# A nanobody against the quinol monooxygenase YgiN

The target was the quinol monooxygenase YgiN from Actinomycetota, possibly just one domain of it. The binder was a 117-residue nanobody, with residues numbered sequentially along each chain.

Target sequence: MHVMIRSKVGAEHVERSLELLREVYAELDRVRPERLRYASYQLDDKVTFVAFAEMDGPEVLRPLEAFQRYRAALDEFCEDPPELTMLDEVGSYGFR

Starting nanobody: QVQLQESGGGLVQPGGSLRLSCAASGSSRIILHMGWYRQAPGKQRELVAAIGIFGGARYADSVKGRFTISRDNAKNTVYLQMNSLKPEDTAVYYCTAKHDSYSPTYWGQGTQVTVSS

In silico complex, binder last:
Amino acid sequence: MHVMIRSKVGAEHVERSLELLREVYAELDRVRPERLRYASYQLDDKVTFVAFAEMDGPEVLRPLEAFQRYRAALDEFCEDPPELTMLDEVGSYGFR
Amino acid sequence: QVQLQESGGGLVQPGGSLRLSCAASGSSRIILHMGWYRQAPGKQRELVAAIGIFGGARYADSVKGRFTISRDNAKNTVYLQMNSLKPEDTAVYYCTAKHDSYSPTYWGQGTQVTVSS
């Protein structure tokens, strides 16, 4: 499955969100889950984050403790729940 | 198409508990959002709880602390644990599913919950 995740955090939560995301990527670098691709981007407004995820199912994320802390924090940081969009991959270039 | 099969409704005394279940079938396409709505006689249908495939539960203010939504992604099943039930919780409860945030909502047939002395 390919999913785009769009999250808008309160301005007072931006720095904590970035800190939690850095912990997520440190975890991914250490654990190296085989069937996960994940990329995160911050928009120019600083408060909107867009992520792209490719996985067979959500179970790959369950043991990732830093990811679970980040996901739980979004319940507090976002006024509206993150928007999830199913994607069909058309192609990619220059991504690892 | 997604078909939703609800269970667990019934009659219960105030202060009691019920657990609703809803299984989704009929599609191999992943369901990112599942939830529960309710409609009492003479009222508009309202959101009770929603949960995403990656977690993140949301609740109506009137049920926070009393109701818990959860899901089993492998079974495409959503649950609603309803504790400390009150007469105002009496309604038809509808299971919902969406493939993603922009997809149409699929609805179950509804299950009656009645909280009465």
């Amino acid at each position: 499955m390919h999913v785009m995740i769009r999250s808008k955090v309160g301005a007072e939560h931006v720095e904590r969100s970035l800190e939690l995301l850095r912990e997520v990527y440190a975890e991914l670098d250490r654990v190296r889950p085989e069937r996960l691709r994940y990329a995160s981007y911050q928009l120019d407004d600083k408060v909107t984050f867009v992520a792209f995820a490719e996985m067979d199912g959500p179970e790959v994320l369950r043991p990732l403790e830093a990811f679970q802390r980040y996901r739980a924090a979004l319940d507090e940081f976002c006024e509206d729940p993150p928007e999830l969009t199913m994607l069909d991959e058309v192609g990619s270039y220059g991504f690892r | 198409q997604v078909q939703l099969q609800e269970s667990g409704g019934g009659l219960v005394q105030p202060g009691g508990s019920l657990r609703l279940s809803c299984a989704a079938s009929g599609s191999s396409r992943i369901i990112l959002h599942m939830g529960w709505y309710r409609q009492a006689p003479g009222k508009q249908r309202e959101l009770v709880a929603a949960i995403g495939i990656f977690g993140g539960a949301r609740y109506a203010d009137s049920v926070k602390g009393r109701f818990t939504i959860s899901r089993d992604n492998a079974k495409n099943t959503v649950y609603l644990q309803m504790n400390s039930l009150k007469p105002e919780d009496t309604a038809v409860y509808y299971c919902t599913a969406k493939h993603d945030s922009y997809s149409p909502t699929y609805w179950g047939q509804g299950t009656q919950v009645t909280v009465s002395s």

The site on the target combined strand residues (Met1, Val3, Met55 and Glu83 through Met86), helix residues (Pro58, Leu61, Arg71 and Asp75) and the loop residues Pro81 and Pro82. At the start, the nanobody's CDR1 lay against Met1, Leu84 and Met86, its CDR2 reached toward the helices, and its CDR3 ran along the strand from Glu83 to Met86.

All structures and changes in binding described here came from computation, and none from experiment. Each step made substitutions in the running best and was compared with it.

## Step 1: Asp100→Ser and Tyr102→Arg

Asp100→Ser with Tyr102→Arg ranked about level with the starting design, which remained the running best. In CDR3, serine kept aspartate's hydrogen bond to the backbone of target Met86 and its packing on Thr85, but no longer packed on Met86. Arginine replaced tyrosine's hydrogen bond to target Glu83 with a salt bridge and gave up its contact with Thr85. Elsewhere, nanobody Leu32 gained Thr85, while Gly55 lost its hydrogen bond to target Arg71. Gains and losses may have cancelled.

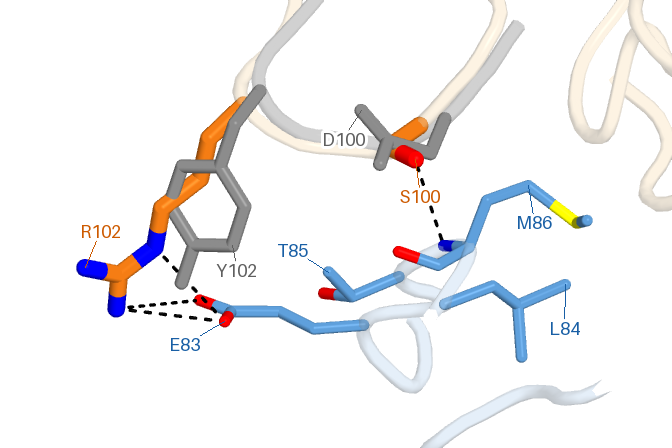
Asp100→Ser and Tyr102→Arg beside Glu83 through Met86, with old side chains gray, new ones orange and target residues blue. In every panel, a dashed line is a polar contact in that particular model; the text goes by what most predictions agree on, which may be fewer bonds.

## Step 2: Arg29→Ile and Asp100→Thr

With Arg29→Ile and Asp100→Thr, the nanobody was a far poorer predicted binder. Arg29 in CDR1 had only grazed target Met86, whereas Asp100 had bonded to its backbone. Threonine has a hydroxyl like serine, but its branch might crowd that strand. No reliable pose emerged to test this idea or apportion the loss.

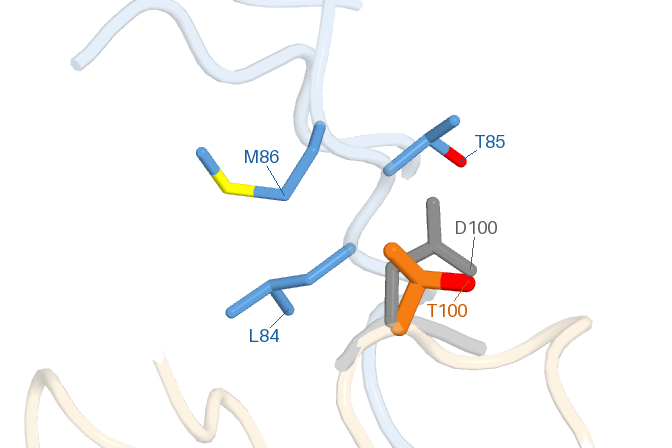
Asp100→Thr near target Leu84, Thr85 and Met86.

## Step 3: Phe54→Val and Asp100→Leu

Phe54→Val plus Asp100→Leu underperformed badly in silico, and the variant could not be placed with confidence. Phe54 in CDR2 had filled a hydrophobic patch formed by target Met1, Val3, Met55, Pro58, Leu61 and Leu84. Valine is probably too short to span it, and leucine cannot make aspartate's side-chain hydrogen bond.

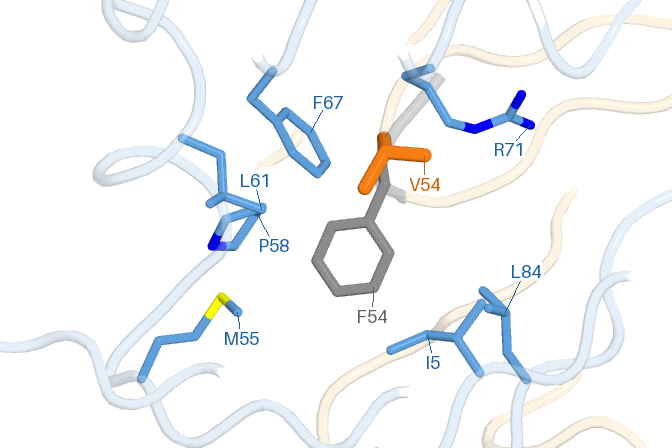
Phe54→Val laid onto the earlier pose, among target Met55, Pro58, Leu61 and Leu84.

## Step 4: His99→Ile and Asp100→Trp

Combining His99→Ile and Asp100→Trp gave a design that ranked far worse and lacked a dependable pose. Its CDR3 had lost both the faint contact of His99 with target Met86 and the carboxylate of Asp100. A bulky indole might fit poorly so close to the target's backbone.

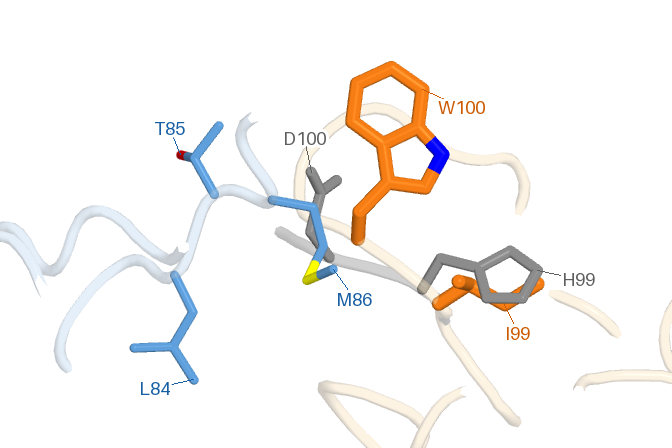
His99→Ile and Asp100→Trp laid onto the earlier pose, beside target Leu84, Thr85 and Met86.

## Step 5: Phe54→Tyr and Ser101→Asp

The Phe54→Tyr, Ser101→Asp variant was expected to be a much weaker binder, and its placement was uncertain. Ser101 in CDR3 had packed on target Glu83 and hydrogen-bonded to the backbone of Leu84, partly through its own backbone. Aspartate would bring a negative charge beside Glu83, while tyrosine would add a hydroxyl to the hydrophobic patch. Either could have been costly.

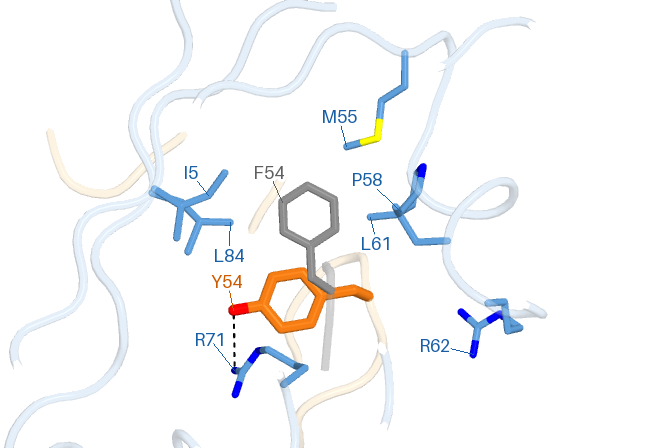
Phe54→Tyr near target Met55, Pro58, Leu61 and Leu84.

## Step 6: Leu32→Glu and Phe54→Lys

Leu32→Glu and Phe54→Lys together were predicted to bind far worse, with no convincing complex. Leu32 in CDR1 had rested on target Leu84 and Met86, so both substitutions put charges where nonpolar side chains had met nonpolar surface. Burying a charge strips away its water, and these surfaces probably offered little in return.

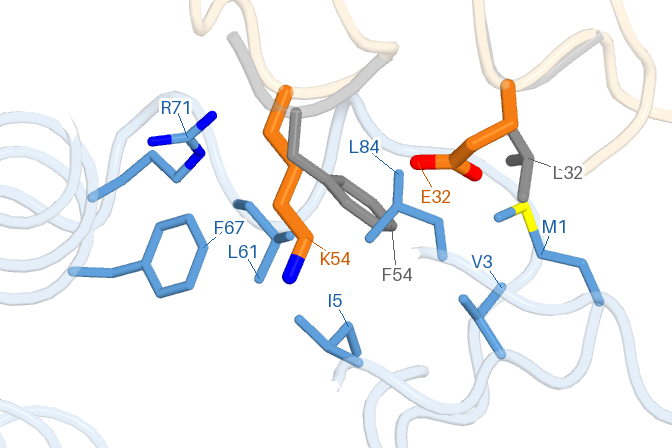
Leu32→Glu and Phe54→Lys laid onto the earlier pose, near target Met1, Val3, Leu61 and Leu84.

## Step 7: His33→Phe and Phe54→Tyr

Pairing His33→Phe with Phe54→Tyr also ranked far worse and left the binding mode unresolved. His33 in CDR1 had packed on target Leu84, which might seem a suitable partner for phenylalanine. Tyrosine at position 54 had now appeared in two heavy losses, casting suspicion on its hydroxyl, although it was never tested alone.

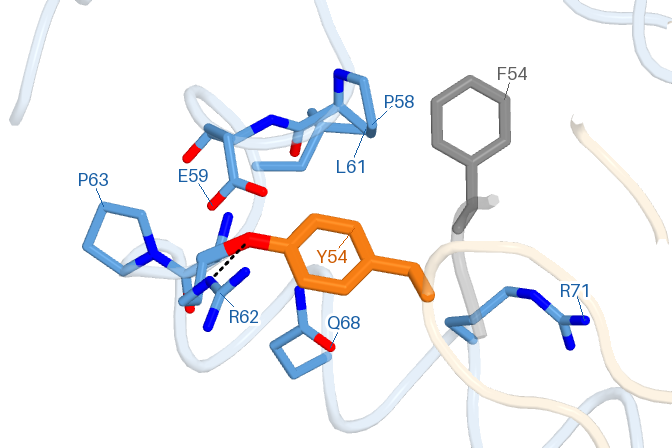
Phe54→Tyr with target Pro58, Leu61, Arg62 and Arg71.

## Step 8: Phe54→Ile and Asp100→Pro

Phe54→Ile with Asp100→Pro made a much poorer predicted binder, again without a trustworthy pose. Isoleucine is hydrophobic but lacks the flat ring that had covered the target patch. Proline cannot reproduce aspartate's bond to target Met86, and it might also have distorted CDR3.

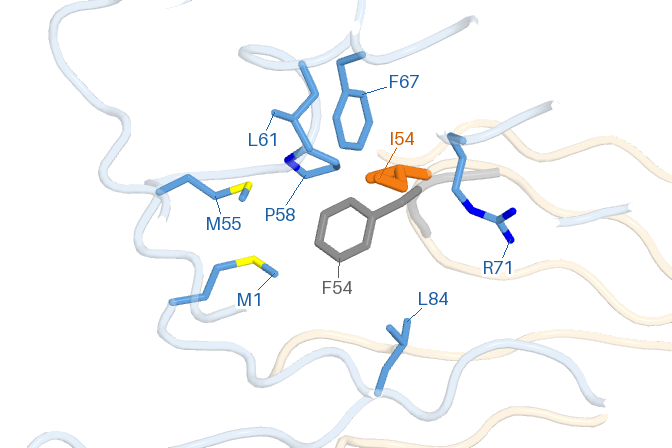
Phe54→Ile laid onto the earlier pose, near target Met1, Met55, Pro58, Leu61 and Leu84.

## Step 9: Asp100→Leu

On its own, Asp100→Leu underperformed by a wide margin in silico. No pose was credible, but here the loss belonged to a single substitution. Leucine resembles aspartate in shape, so the likely cause was the missing hydrogen bond to the backbone of target Met86, which serine had retained. This substitution could therefore have accounted for step 3 without any contribution from Phe54→Val.

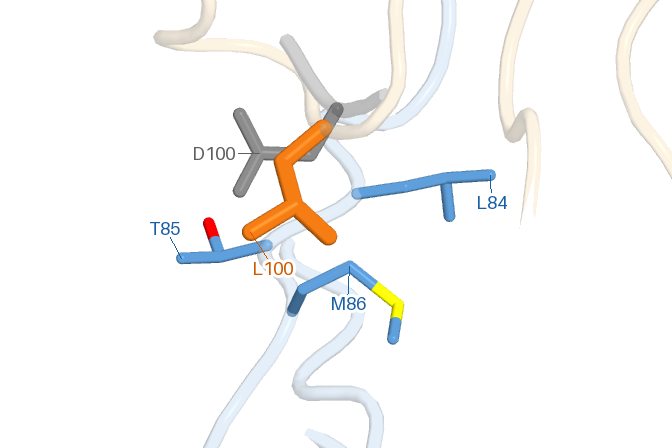
Asp100→Leu laid onto the earlier pose, beside target Leu84, Thr85 and Met86.

## Step 10: Phe54→Ala and Ala57→Asn

Phe54→Ala and Ala57→Asn yielded a nanobody expected to be a far weaker binder, with no settled position on the target. Ala57 in CDR2 had only brushed target Asp75. Removing the ring at position 54, which would leave the hydrophobic patch largely uncovered, seemed the likelier cause.

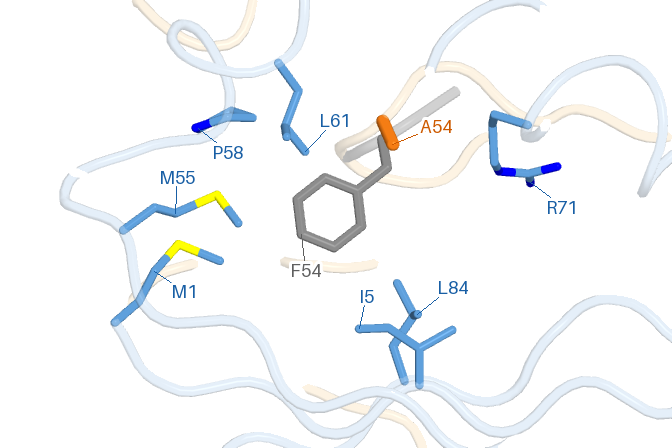
Phe54→Ala laid onto the earlier pose, facing target Met1, Met55, Pro58, Leu61 and Leu84.

## Step 11: Ile30→Thr

Ile30→Thr left predicted binding essentially unchanged, so the starting design was still the running best. In CDR1, isoleucine had packed on target Met1, and threonine reached both Met1 and Met86. The position evidently accepted a smaller branched residue, though the added contact brought no clear benefit.

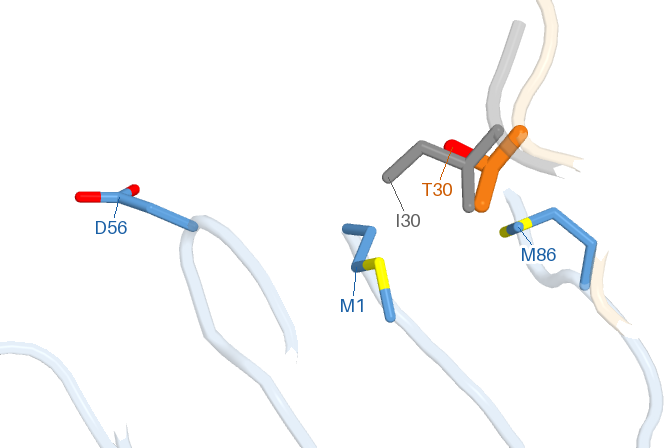
Ile30→Thr near target Met1, Asp56 and Met86.

## Step 12: Ile53→Leu

The Ile53→Leu variant ranked worse. Ile53 in CDR2 had packed on target Pro58, and the variant's contacts could not be established. Leucine has the same size but branches farther from the backbone, suggesting that shape mattered at this position next to Phe54.

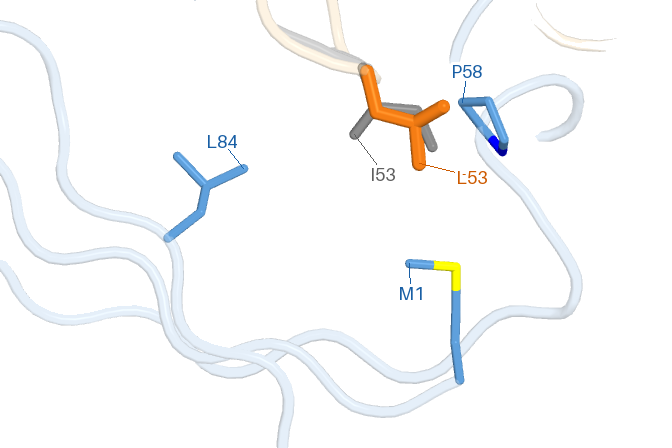
Ile53→Leu near target Met1, Pro58 and Leu84.

## Step 13: Ile53→Trp and Asp100→Val

Ile53→Trp alongside Asp100→Val was predicted to bind much worse and gave no reliable pose. Tryptophan may have been too large for the space beside target Pro58. Valine, like leucine, had no polar group to offer the backbone of Met86, so either substitution might have been responsible.

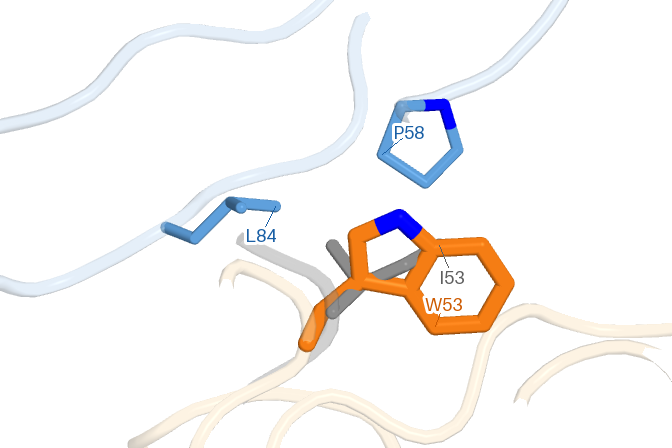
Ile53→Trp near target Pro58 and Leu84.

## Step 14: Ile30→Val and Tyr102→Arg

Ile30→Val with Tyr102→Arg outperformed the starting design in silico and became the running best. Valine kept the contact with target Met1 and added Met86, as threonine had, but with a wholly nonpolar side chain that may suit methionines better. Arginine only skimmed Glu83 and Thr85, where tyrosine had bonded and packed, although its charge complemented the glutamate. The contacts did not fully explain the gain, and neither substitution could be credited alone.

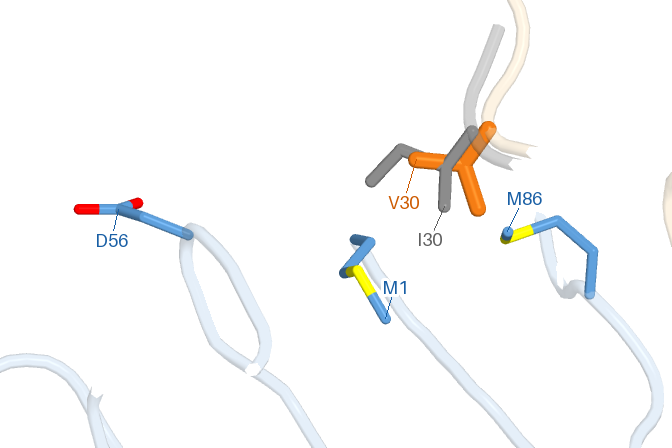
Ile30→Val near target Met1, Asp56 and Met86.

## Step 15: Gly52→Thr

Adding Gly52→Thr produced a better predicted binder, which took over as the running best. Glycine had made no steady contact from this CDR2 position, whereas threonine packed on target Leu84. The backbones of nanobody Phe54 and Ala57 also gained hydrogen bonds to target Arg71 and Asp75, respectively. A small side chain probably filled a gap and settled the loop against the helical face.

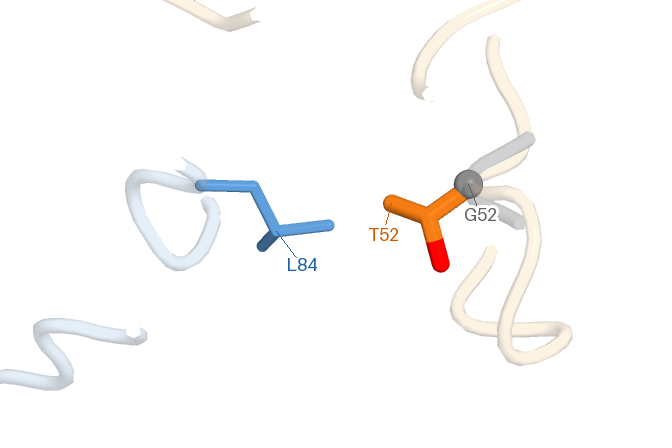
Gly52→Thr beside target Leu84.

## Step 16: Gly56→Asn and Lys98→Gln

Gly56→Asn and Lys98→Gln ranked about the same as the running best and were not carried forward. In CDR2, glycine had made only glancing contact with target Arg71 and Asp75. Asparagine hydrogen-bonded to Asp75 and the backbone of Arg71, and packed on Arg71 and Pro82. Position 98 in CDR3 had no steady contact before or after. Nanobody Phe54 lost its packing on target Val3, which may have offset the new bonds.

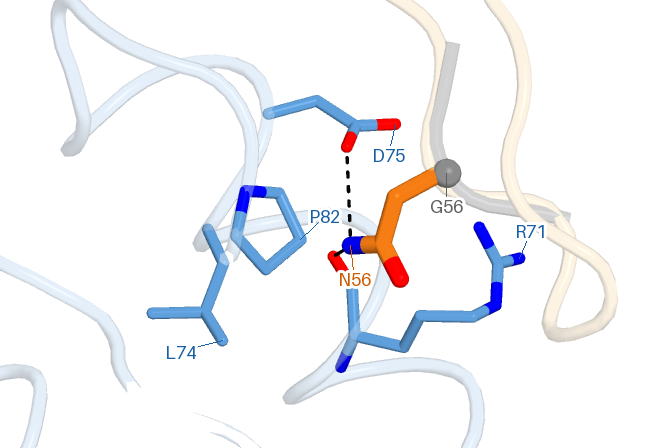
Gly56→Asn among target Arg71, Leu74, Asp75 and Pro82.

## Step 17: Thr52→Ile and Ile53→Leu

With Thr52→Ile and Ile53→Leu, the design ranked far worse. Where threonine had packed on target Leu84, isoleucine only grazed Leu84 and Arg71. Leu53 kept Pro58 and added Met1, but nanobody Val30 lost target Met86. The larger residue at position 52 may have displaced the loop, although Ile53→Leu had already been unfavorable alone.

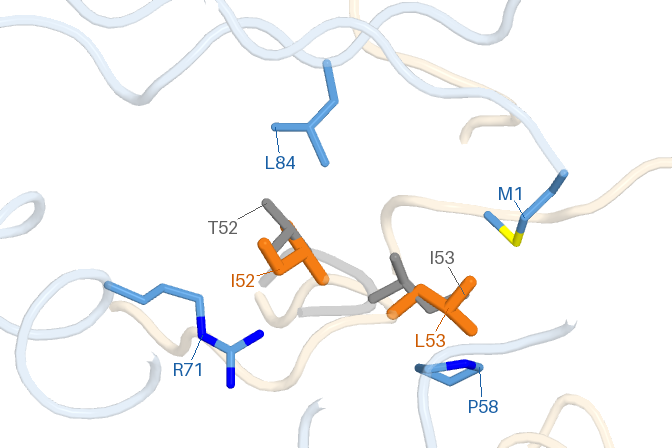
Thr52→Ile and Ile53→Leu near target Met1, Pro58, Arg71 and Leu84.

## Step 18: Gly55→Thr and Gly56→Asn

Gly55→Thr with Gly56→Asn was predicted to bind worse and was discarded. Asn56 made the same contacts as in step 16, but Thr55 hardly reached target Arg71, to which glycine's backbone had hydrogen-bonded. Since asparagine had been tolerated earlier, threonine was the likelier culprit, perhaps because this CDR2 turn needed backbone angles that glycine adopts easily.

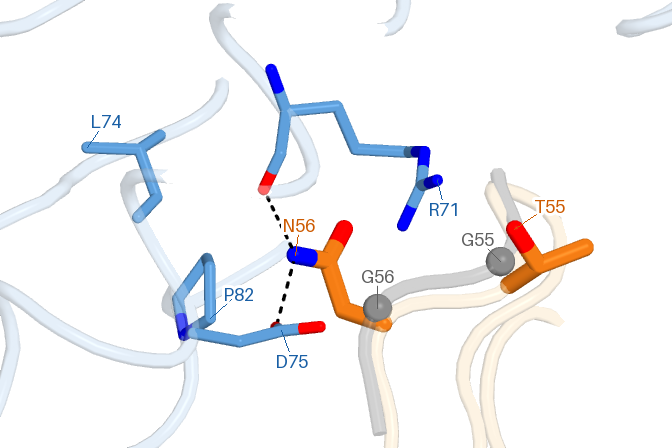
Gly55→Thr and Gly56→Asn near target Arg71, Leu74, Asp75 and Pro82.

## The final design and the target's preferences

The best design overall came from step 15 and carried Ile30→Val, Gly52→Thr and Tyr102→Arg. It was predicted to bind far better than the start, with moderate confidence in its interface. In this final model, Arg102 formed a salt bridge with target Glu83.

Final nanobody: QVQLQESGGGLVQPGGSLRLSCAASGSSRVILHMGWYRQAPGKQRELVAAITIFGGARYADSVKGRFTISRDNAKNTVYLQMNSLKPEDTAVYYCTAKHDSRSPTYWGQGTQVTVSS

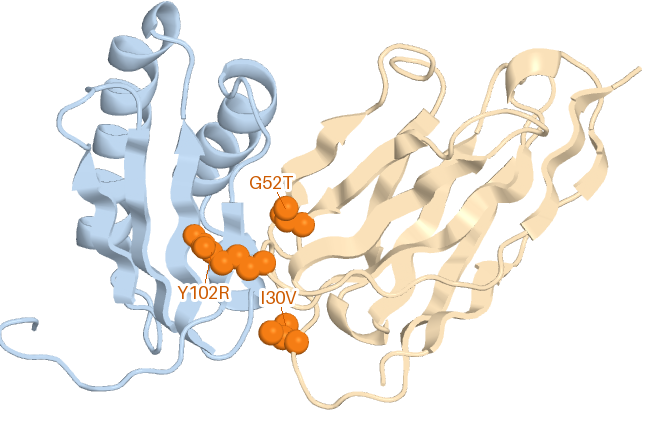
The final complex, with the target pale blue, the nanobody pale orange and the side chains that differ from the start as orange spheres.

The predictions favored a nonpolar core around target Leu84 and its neighboring patch. Nanobody Phe54 covered that patch, and every variant lacking it ranked far worse, though each carried a second substitution. Around it, the favored arrangement had Val30 against target Met1 and Met86, Leu32 and His33 against Leu84, a compact threonine at position 52 and isoleucine against Pro58.

At the edges, the predictions favored polar contacts. Gly55 and its CDR2 neighbors offered backbone hydrogen bonds to target Arg71 and Asp75. In CDR3, Asp100 and Ser101 bonded to the backbone of the target strand, and Arg102 faced Glu83. Position 100 appeared to need a small, polar side chain, either aspartate or possibly serine.

The changes to avoid, by these predictions, were nonpolar residues at position 100 and leucine at 53. Less certainly, they included charges in the hydrophobic core, an acid at 101, extra bulk at 52 or 55, and any replacement of the phenyl ring at 54.